# Substitutions in a minibinder against a Microgenomates protein

The target was a large polyvalent protein-associated domain-containing protein from the Microgenomates group, possibly just one domain of it. Its site comprised a β-strand available for backbone pairing and a nearby patch of valines and lysines.

Target sequence: MAKGKRKSKFDKARDKAHRFYFNKWRGNEKTTPAFGQKIRVTRSGWNHLINPYHKRTKVEQARRFEVLPLARKLLEEAQTFQEHRKDNFGHYFAFVGYVGGRKIKVVVRSKTFHGQKFFFSVMIVL

Starting minibinder, 78 residues: SADEFKREFLRRLRRARRRLRSTVPVRVRFEPVSPRTLAAIVEAPDGRELTVFLDFESLRDARGRPDLDHVDLDQILR

All structures and binding effects described here were predicted by computation, and none was measured at the bench.

In the starting model, the binder's third strand lay alongside the target strand, with binder E49, T51 and F53 making backbone hydrogen bonds to target K86, H84 and Q82, respectively. A binder loop brought D67 and H70 to the valine and lysine patch, and Q75 in the second helix met target R85. Each candidate was built from and compared with the parent, meaning the best design up to that point.

## 1. D67→E + H70→D

In the binder loop, D67 formed a salt bridge with target K103, while H70 lay against target V96 and V125 and hydrogen-bonded through its backbone to K105. The variant was predicted to bind more loosely than the parent.

D70 took over the salt bridge and still touched V125, but the V96 and K105 contacts disappeared, and E67 found no lasting partner. Moving the charge pair apparently did not repay the loss of the ring.

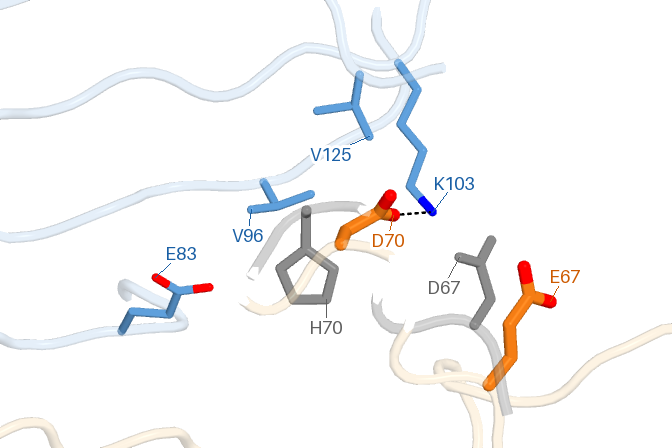
H70→D and D67→E near target E83, V96, K103 and V125, with old side chains gray, new ones orange and target residues blue. The close-ups each come from a single predicted structure, whose polar contacts are dashed; some don't hold up in repeat predictions, and the text doesn't count them.

## 2. E49→Y + D72→V

Binder E49 paired with the backbone of target K86, and loop residue D72 grazed target K105. The prediction for this pair: a worse binder.

Y49 kept the backbone bond and added packing against target H84 and K86, while V72 remained at the fringe. These contacts did not explain the decline.

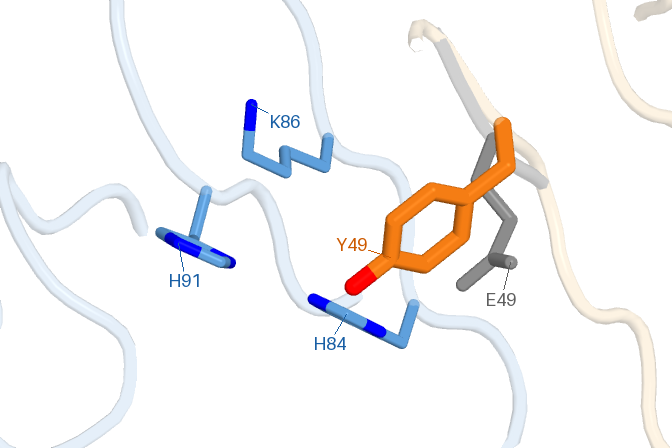
E49→Y beside target H84, K86 and H91.

## 3. F53→N

On the binder's pairing strand, F53 rested against target F81 and Q82. Owing to this substitution, the modelled complex weakened.

N53 preserved the backbone bond to Q82 but lost the packing on both residues. A small polar amide probably could not replace the broad nonpolar face of a phenyl ring.

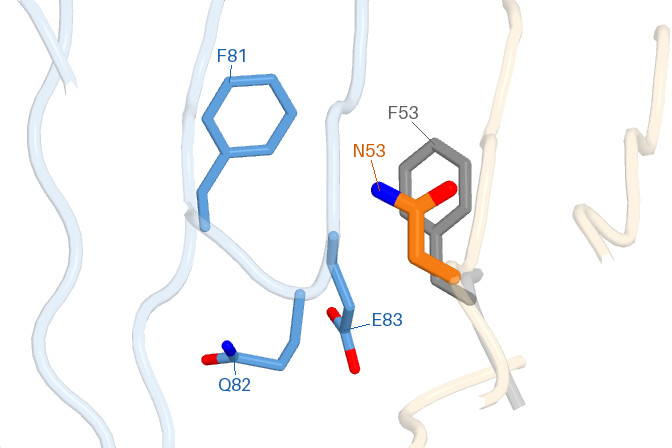
F53→N with target F81, Q82 and E83.

## 4. D72→S + I76→L

Binder D72 only brushed target K105, and I76 in the second helix had no persistent target contact. With both substitutions, the binder was expected to engage the target more readily, and it became the parent.

Neither new side chain gained a contact, although binder E49 now packed against target K86. Leucine generally suits a helix better than isoleucine, and serine may have suited the loop, but their contributions could not be separated.

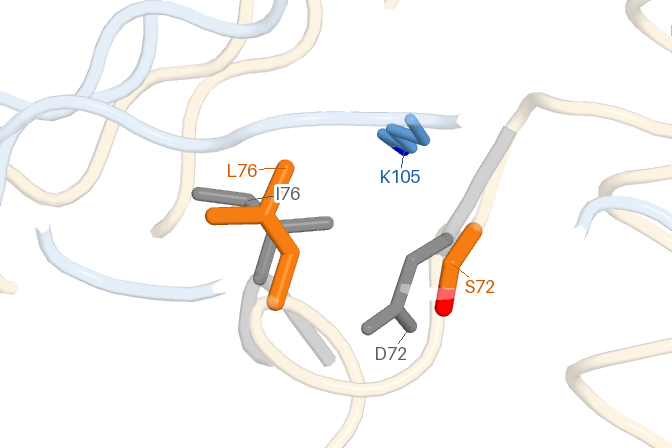
D72→S and I76→L, shown with target K105.

## 5. F53→L + D69→I

Binder F53 covered target F81 and Q82, while loop residue D69 skimmed target V125 and L126. This variant came out far looser than the parent in the prediction.

L53 retained the packing partners and backbone bond, but I69 made no stable contact. Binder S72 gained a hydrogen bond to target E83, and E49 lost its packing on target K86. A smaller surface at position 53 or a disturbed loop could have been responsible.

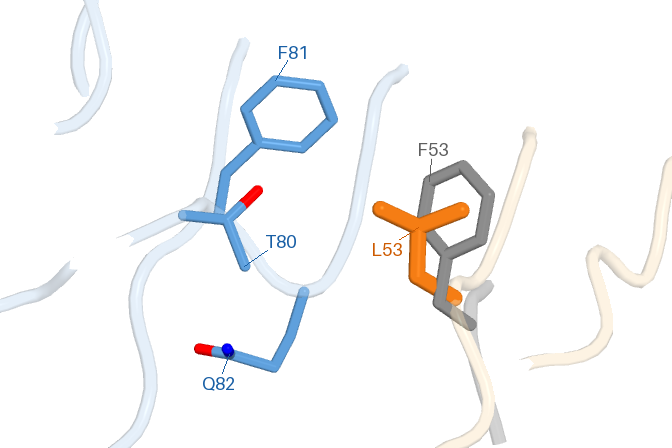
F53→L beside target T80, F81 and Q82.

## 6. D46→E + L50→R

Binder loop residue D46 lay just within reach of target N88, and strand residue L50 leaned on target R85. The computed result: a much worse binder.

No reliable bound arrangement emerged. Placing arginine beside R85 may have caused repulsion, though there were no dependable contacts to confirm it.

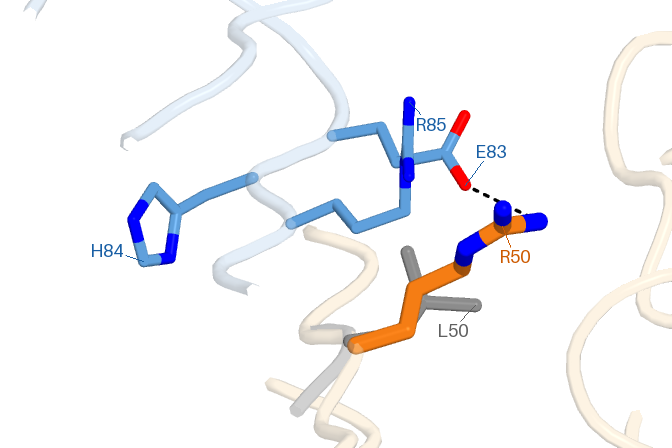
L50→R with target E83, H84 and R85.

## 7. L73→F + Q75→F

In the binder's second helix, L73 had no regular target partner, whereas Q75 both packed against and hydrogen-bonded to target R85. After these substitutions, the modelled complex held about as well as before, and the parent was kept.

F75 still lay against R85 without the hydrogen bond, F73 stayed off the target, and binder F53 lost its packing on target Q82. The substitutions could have been individually neutral or could have offset each other.

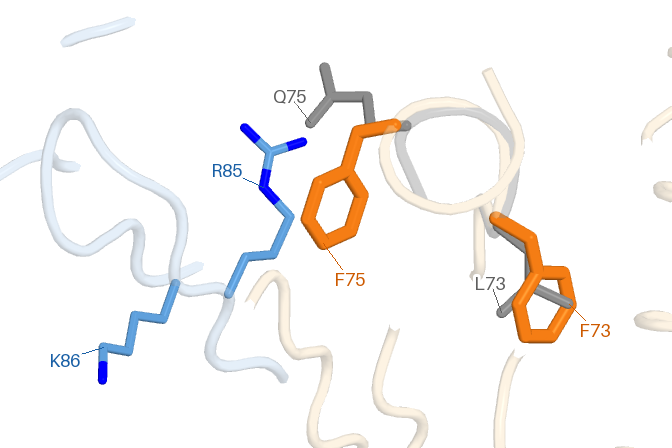
Q75→F and L73→F, shown with target R85 and K86.

## 8. D69→P

Binder D69 made only glancing contact with target V125 and L126. Carrying proline there, the binder was predicted to bind far less readily.

P69 just reached target K103. Binder D67 lost its salt bridge to that lysine and H70 left target V96, although S72 gained hydrogen bonds to target E83 and K105. Proline's restricted backbone probably reshaped the loop at its neighbours' expense.

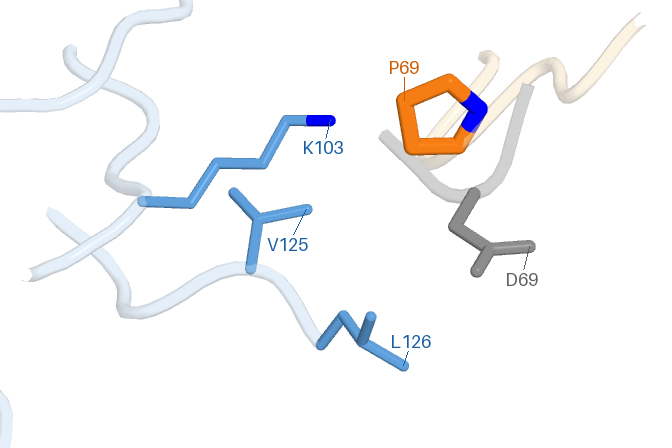
D69→P near target K103, V125 and L126.

## 9. T51→R + H70→Y

Binder T51 paired with the backbone of target H84, and H70 sat on target V96 and V125. Modelled binding for this variant was looser than the parent's.

Both replacements kept the existing contacts. Around target E83, binder L50 and S72 gained contacts while V52 lost its own, and binder E49 stopped packing on target K86. This reshuffling offered no clear explanation, though arginine lacks the β-branching that suits threonine to a strand.

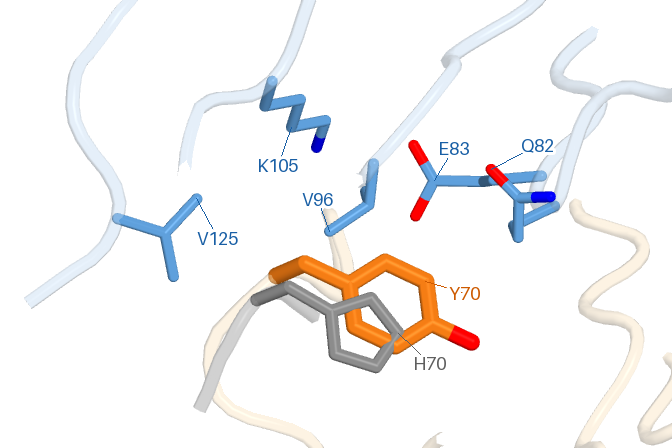
H70→Y among target Q82, E83, V96, K105 and V125.

## 10. L50→I + V52→F

On the binder's pairing strand, L50 contacted target R85 and V52 contacted target E83. The forecast for the two together: a far poorer binder.

The candidate could not be placed on the target with confidence. A phenyl ring may have been too bulky for valine's space, although the altered branching at position 50 could also have mattered.

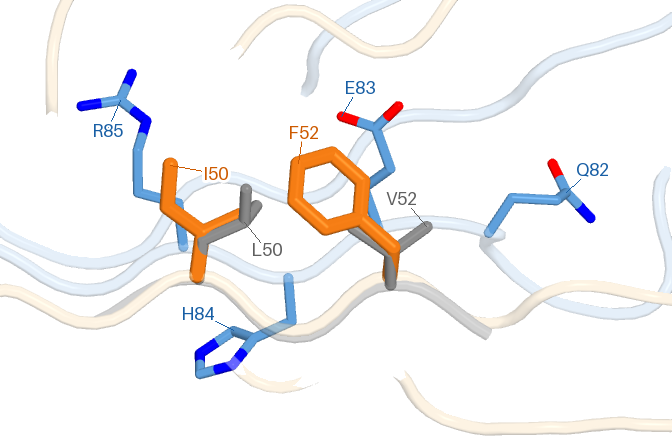
L50→I and V52→F along target Q82, E83, H84 and R85.

## 11. V71→H + Q75→E

Binder loop residue V71 lightly touched target E83, and Q75 hydrogen-bonded to target R85. With these substitutions, the predicted complex weakened sharply.

E75 formed a salt bridge with R85, and binder S72 bonded to target E83 and K105. However, H71 had no settled contact, and binder H70 lost its hold on target V96, V125 and K105. The new polar contacts seemingly could not compensate for dislodging that residue.

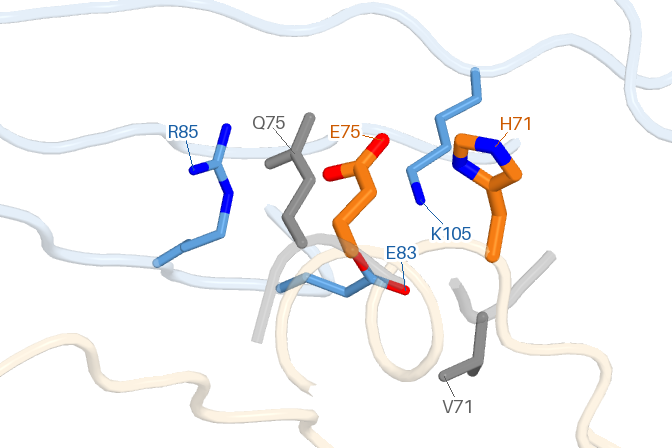
Q75→E and V71→H with target E83, R85 and K105.

## 12. V52→Y + D69→S

Binder V52 rested on target E83, and D69 sat at the margin of target V125 and L126. So altered, the binder was expected to associate much less readily.

The model gave no trustworthy binding geometry. A large aromatic at position 52 again suggested crowding, but the loop substitution could have shared the blame.

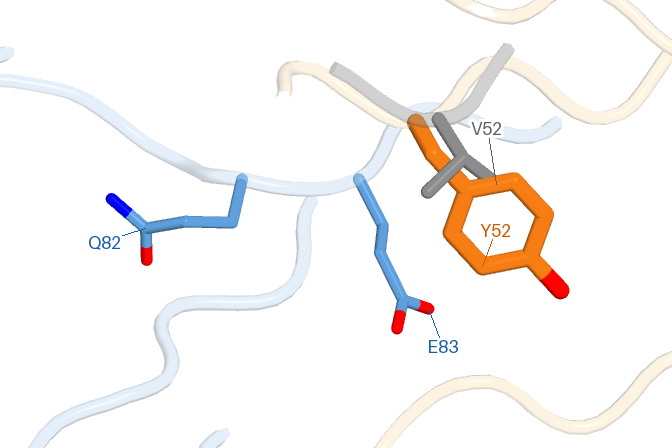
V52→Y beside target Q82 and E83.

## 13. R48→E + E49→D

Binder R48 lay against target D87, while E49 met target K86 through both packing and backbone pairing. Predicted binding was far looser than in the parent.

E48 and D49 preserved those contacts, so contact loss was not the explanation. Reversing the charge beside acidic D87 was a plausible cause, as was aspartate's low preference for strands.

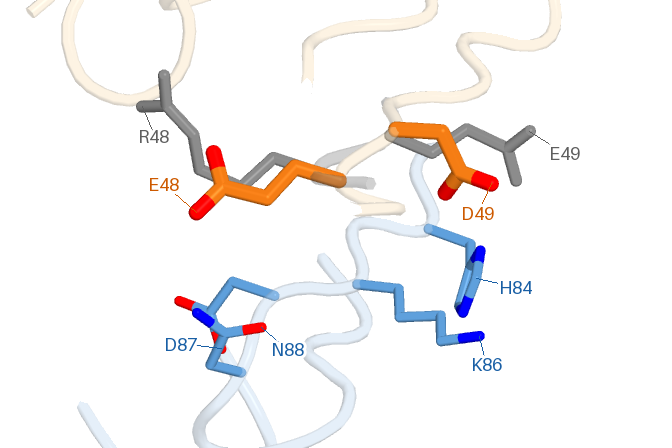
E49→D and R48→E near target H84, K86, D87 and N88.

## 14. L73→F

Binder helix residue L73 made no sustained contact with the target. The prediction for phenylalanine alone: a better binder, which became the parent.

F73 also had no steady target partner, and binder Q75 lost its hydrogen bond to target R85, so the contacts did not account for the gain. Better packing within the binder was one possibility. The comparison also suggested that Q75→F had cancelled this benefit in candidate 7.

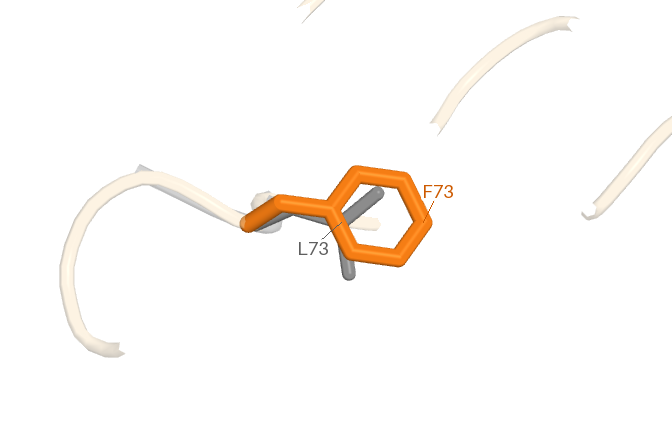
L73→F, with no target residue close enough to be drawn.

## 15. D46→R

Binder D46, in the loop before the pairing strand, grazed target N88. Following the charge reversal, the computed complex remained about as strong, and the parent stayed unchanged.

R46 touched N88 just as lightly. The position was probably too peripheral for its charge to matter much.

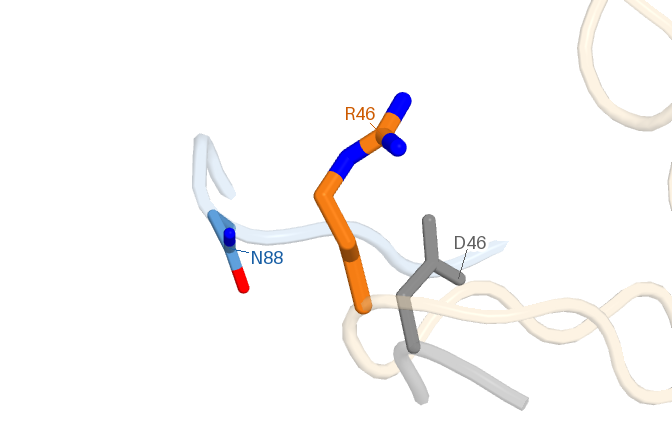
D46→R near target N88.

## 16. R48→E + H70→M

Binder R48 contacted target D87, and H70 spanned target V96 and V125. Bearing this pair, the binder was predicted to take up the target far less readily.

E48 still packed against D87, bringing like charges close together. M70 kept V96 and the backbone bond to target K105 but lost V125, while binder Q75 regained its bond to target R85. Repulsion and reduced coverage of the valines may both have contributed.

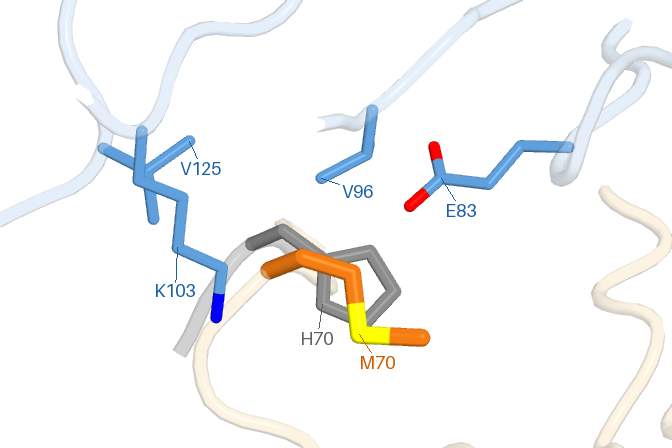
H70→M with target E83, V96, K103 and V125.

## 17. V52→F + F53→Q

Binder V52 sat against target E83, and F53 against target F81 and Q82. This variant was computed to be much looser than the parent.

No convincing docked structure was found, as with every candidate carrying an aromatic at position 52. Crowding there may have compounded the loss of the ring at position 53.

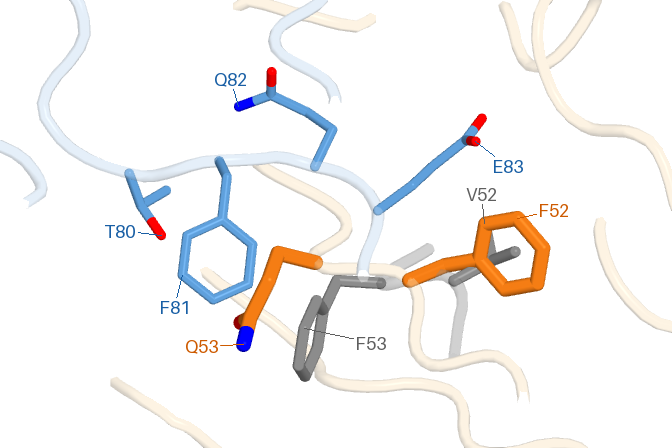
F53→Q and V52→F alongside target T80, F81, Q82 and E83.

## 18. H70→F + Q75→A

Binder H70 lay over target V96 and V125, and Q75 leaned on target R85. Owing to these substitutions, the predicted complex strengthened, and both were kept.

F70 retained both valines and the backbone bond to target K105, and also reached target Q82. A75 still touched R85. Target E83 gained hydrogen bonds from binder S72 and packed against binder L50 in place of V52. A more hydrophobic ring plausibly suited the valine patch, but neither substitution was tested alone.

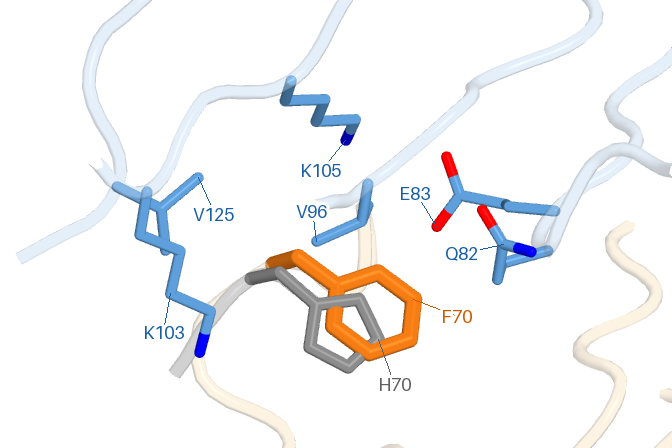
H70→F among target Q82, E83, V96, K103, K105 and V125.

## The final design and what the target favored

Candidate 18 was the best overall, carrying H70→F + D72→S + L73→F + Q75→A + I76→L. It was predicted to bind far better than the starting design, with a confidently modelled interface.

Final sequence: SADEFKREFLRRLRRARRRLRSTVPVRVRFEPVSPRTLAAIVEAPDGRELTVFLDFESLRDARGRPDLDFVSFDALLR

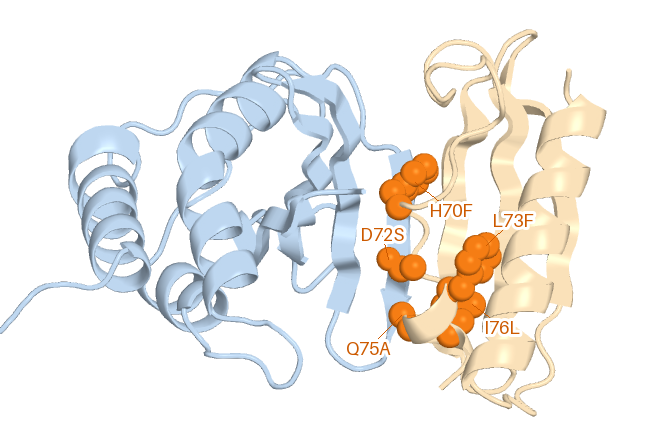
The whole final complex, with the target pale blue, the binder pale orange and side chains that differ from the start as orange spheres.

The predictions favored an undisturbed strand pairing through binder E49, T51 and F53, with phenylalanine at 53 against target F81 and arginine at 48 beside target D87. Leucine at 50 and compact valine at 52 were best left in place, although they were only varied in paired substitutions.

In the binder loop, the favored arrangement had D67 bridging to target K103, a nonpolar ring at 70 over target V96 and V125, and a small polar serine at 72 bonding to target E83 and K105. In the helix, nonpolar A75 and L76 packed against target R85, while F73 improved predicted binding without a steady target contact.

The predictions argued against an acid at binder position 48, arginine at 50, aromatics at 52, removal of the ring at 53 and replacement of D69, most clearly by proline. New salt bridges and hydrogen bonds did not rescue predicted binding when position 70 lost its seat on the target's valines.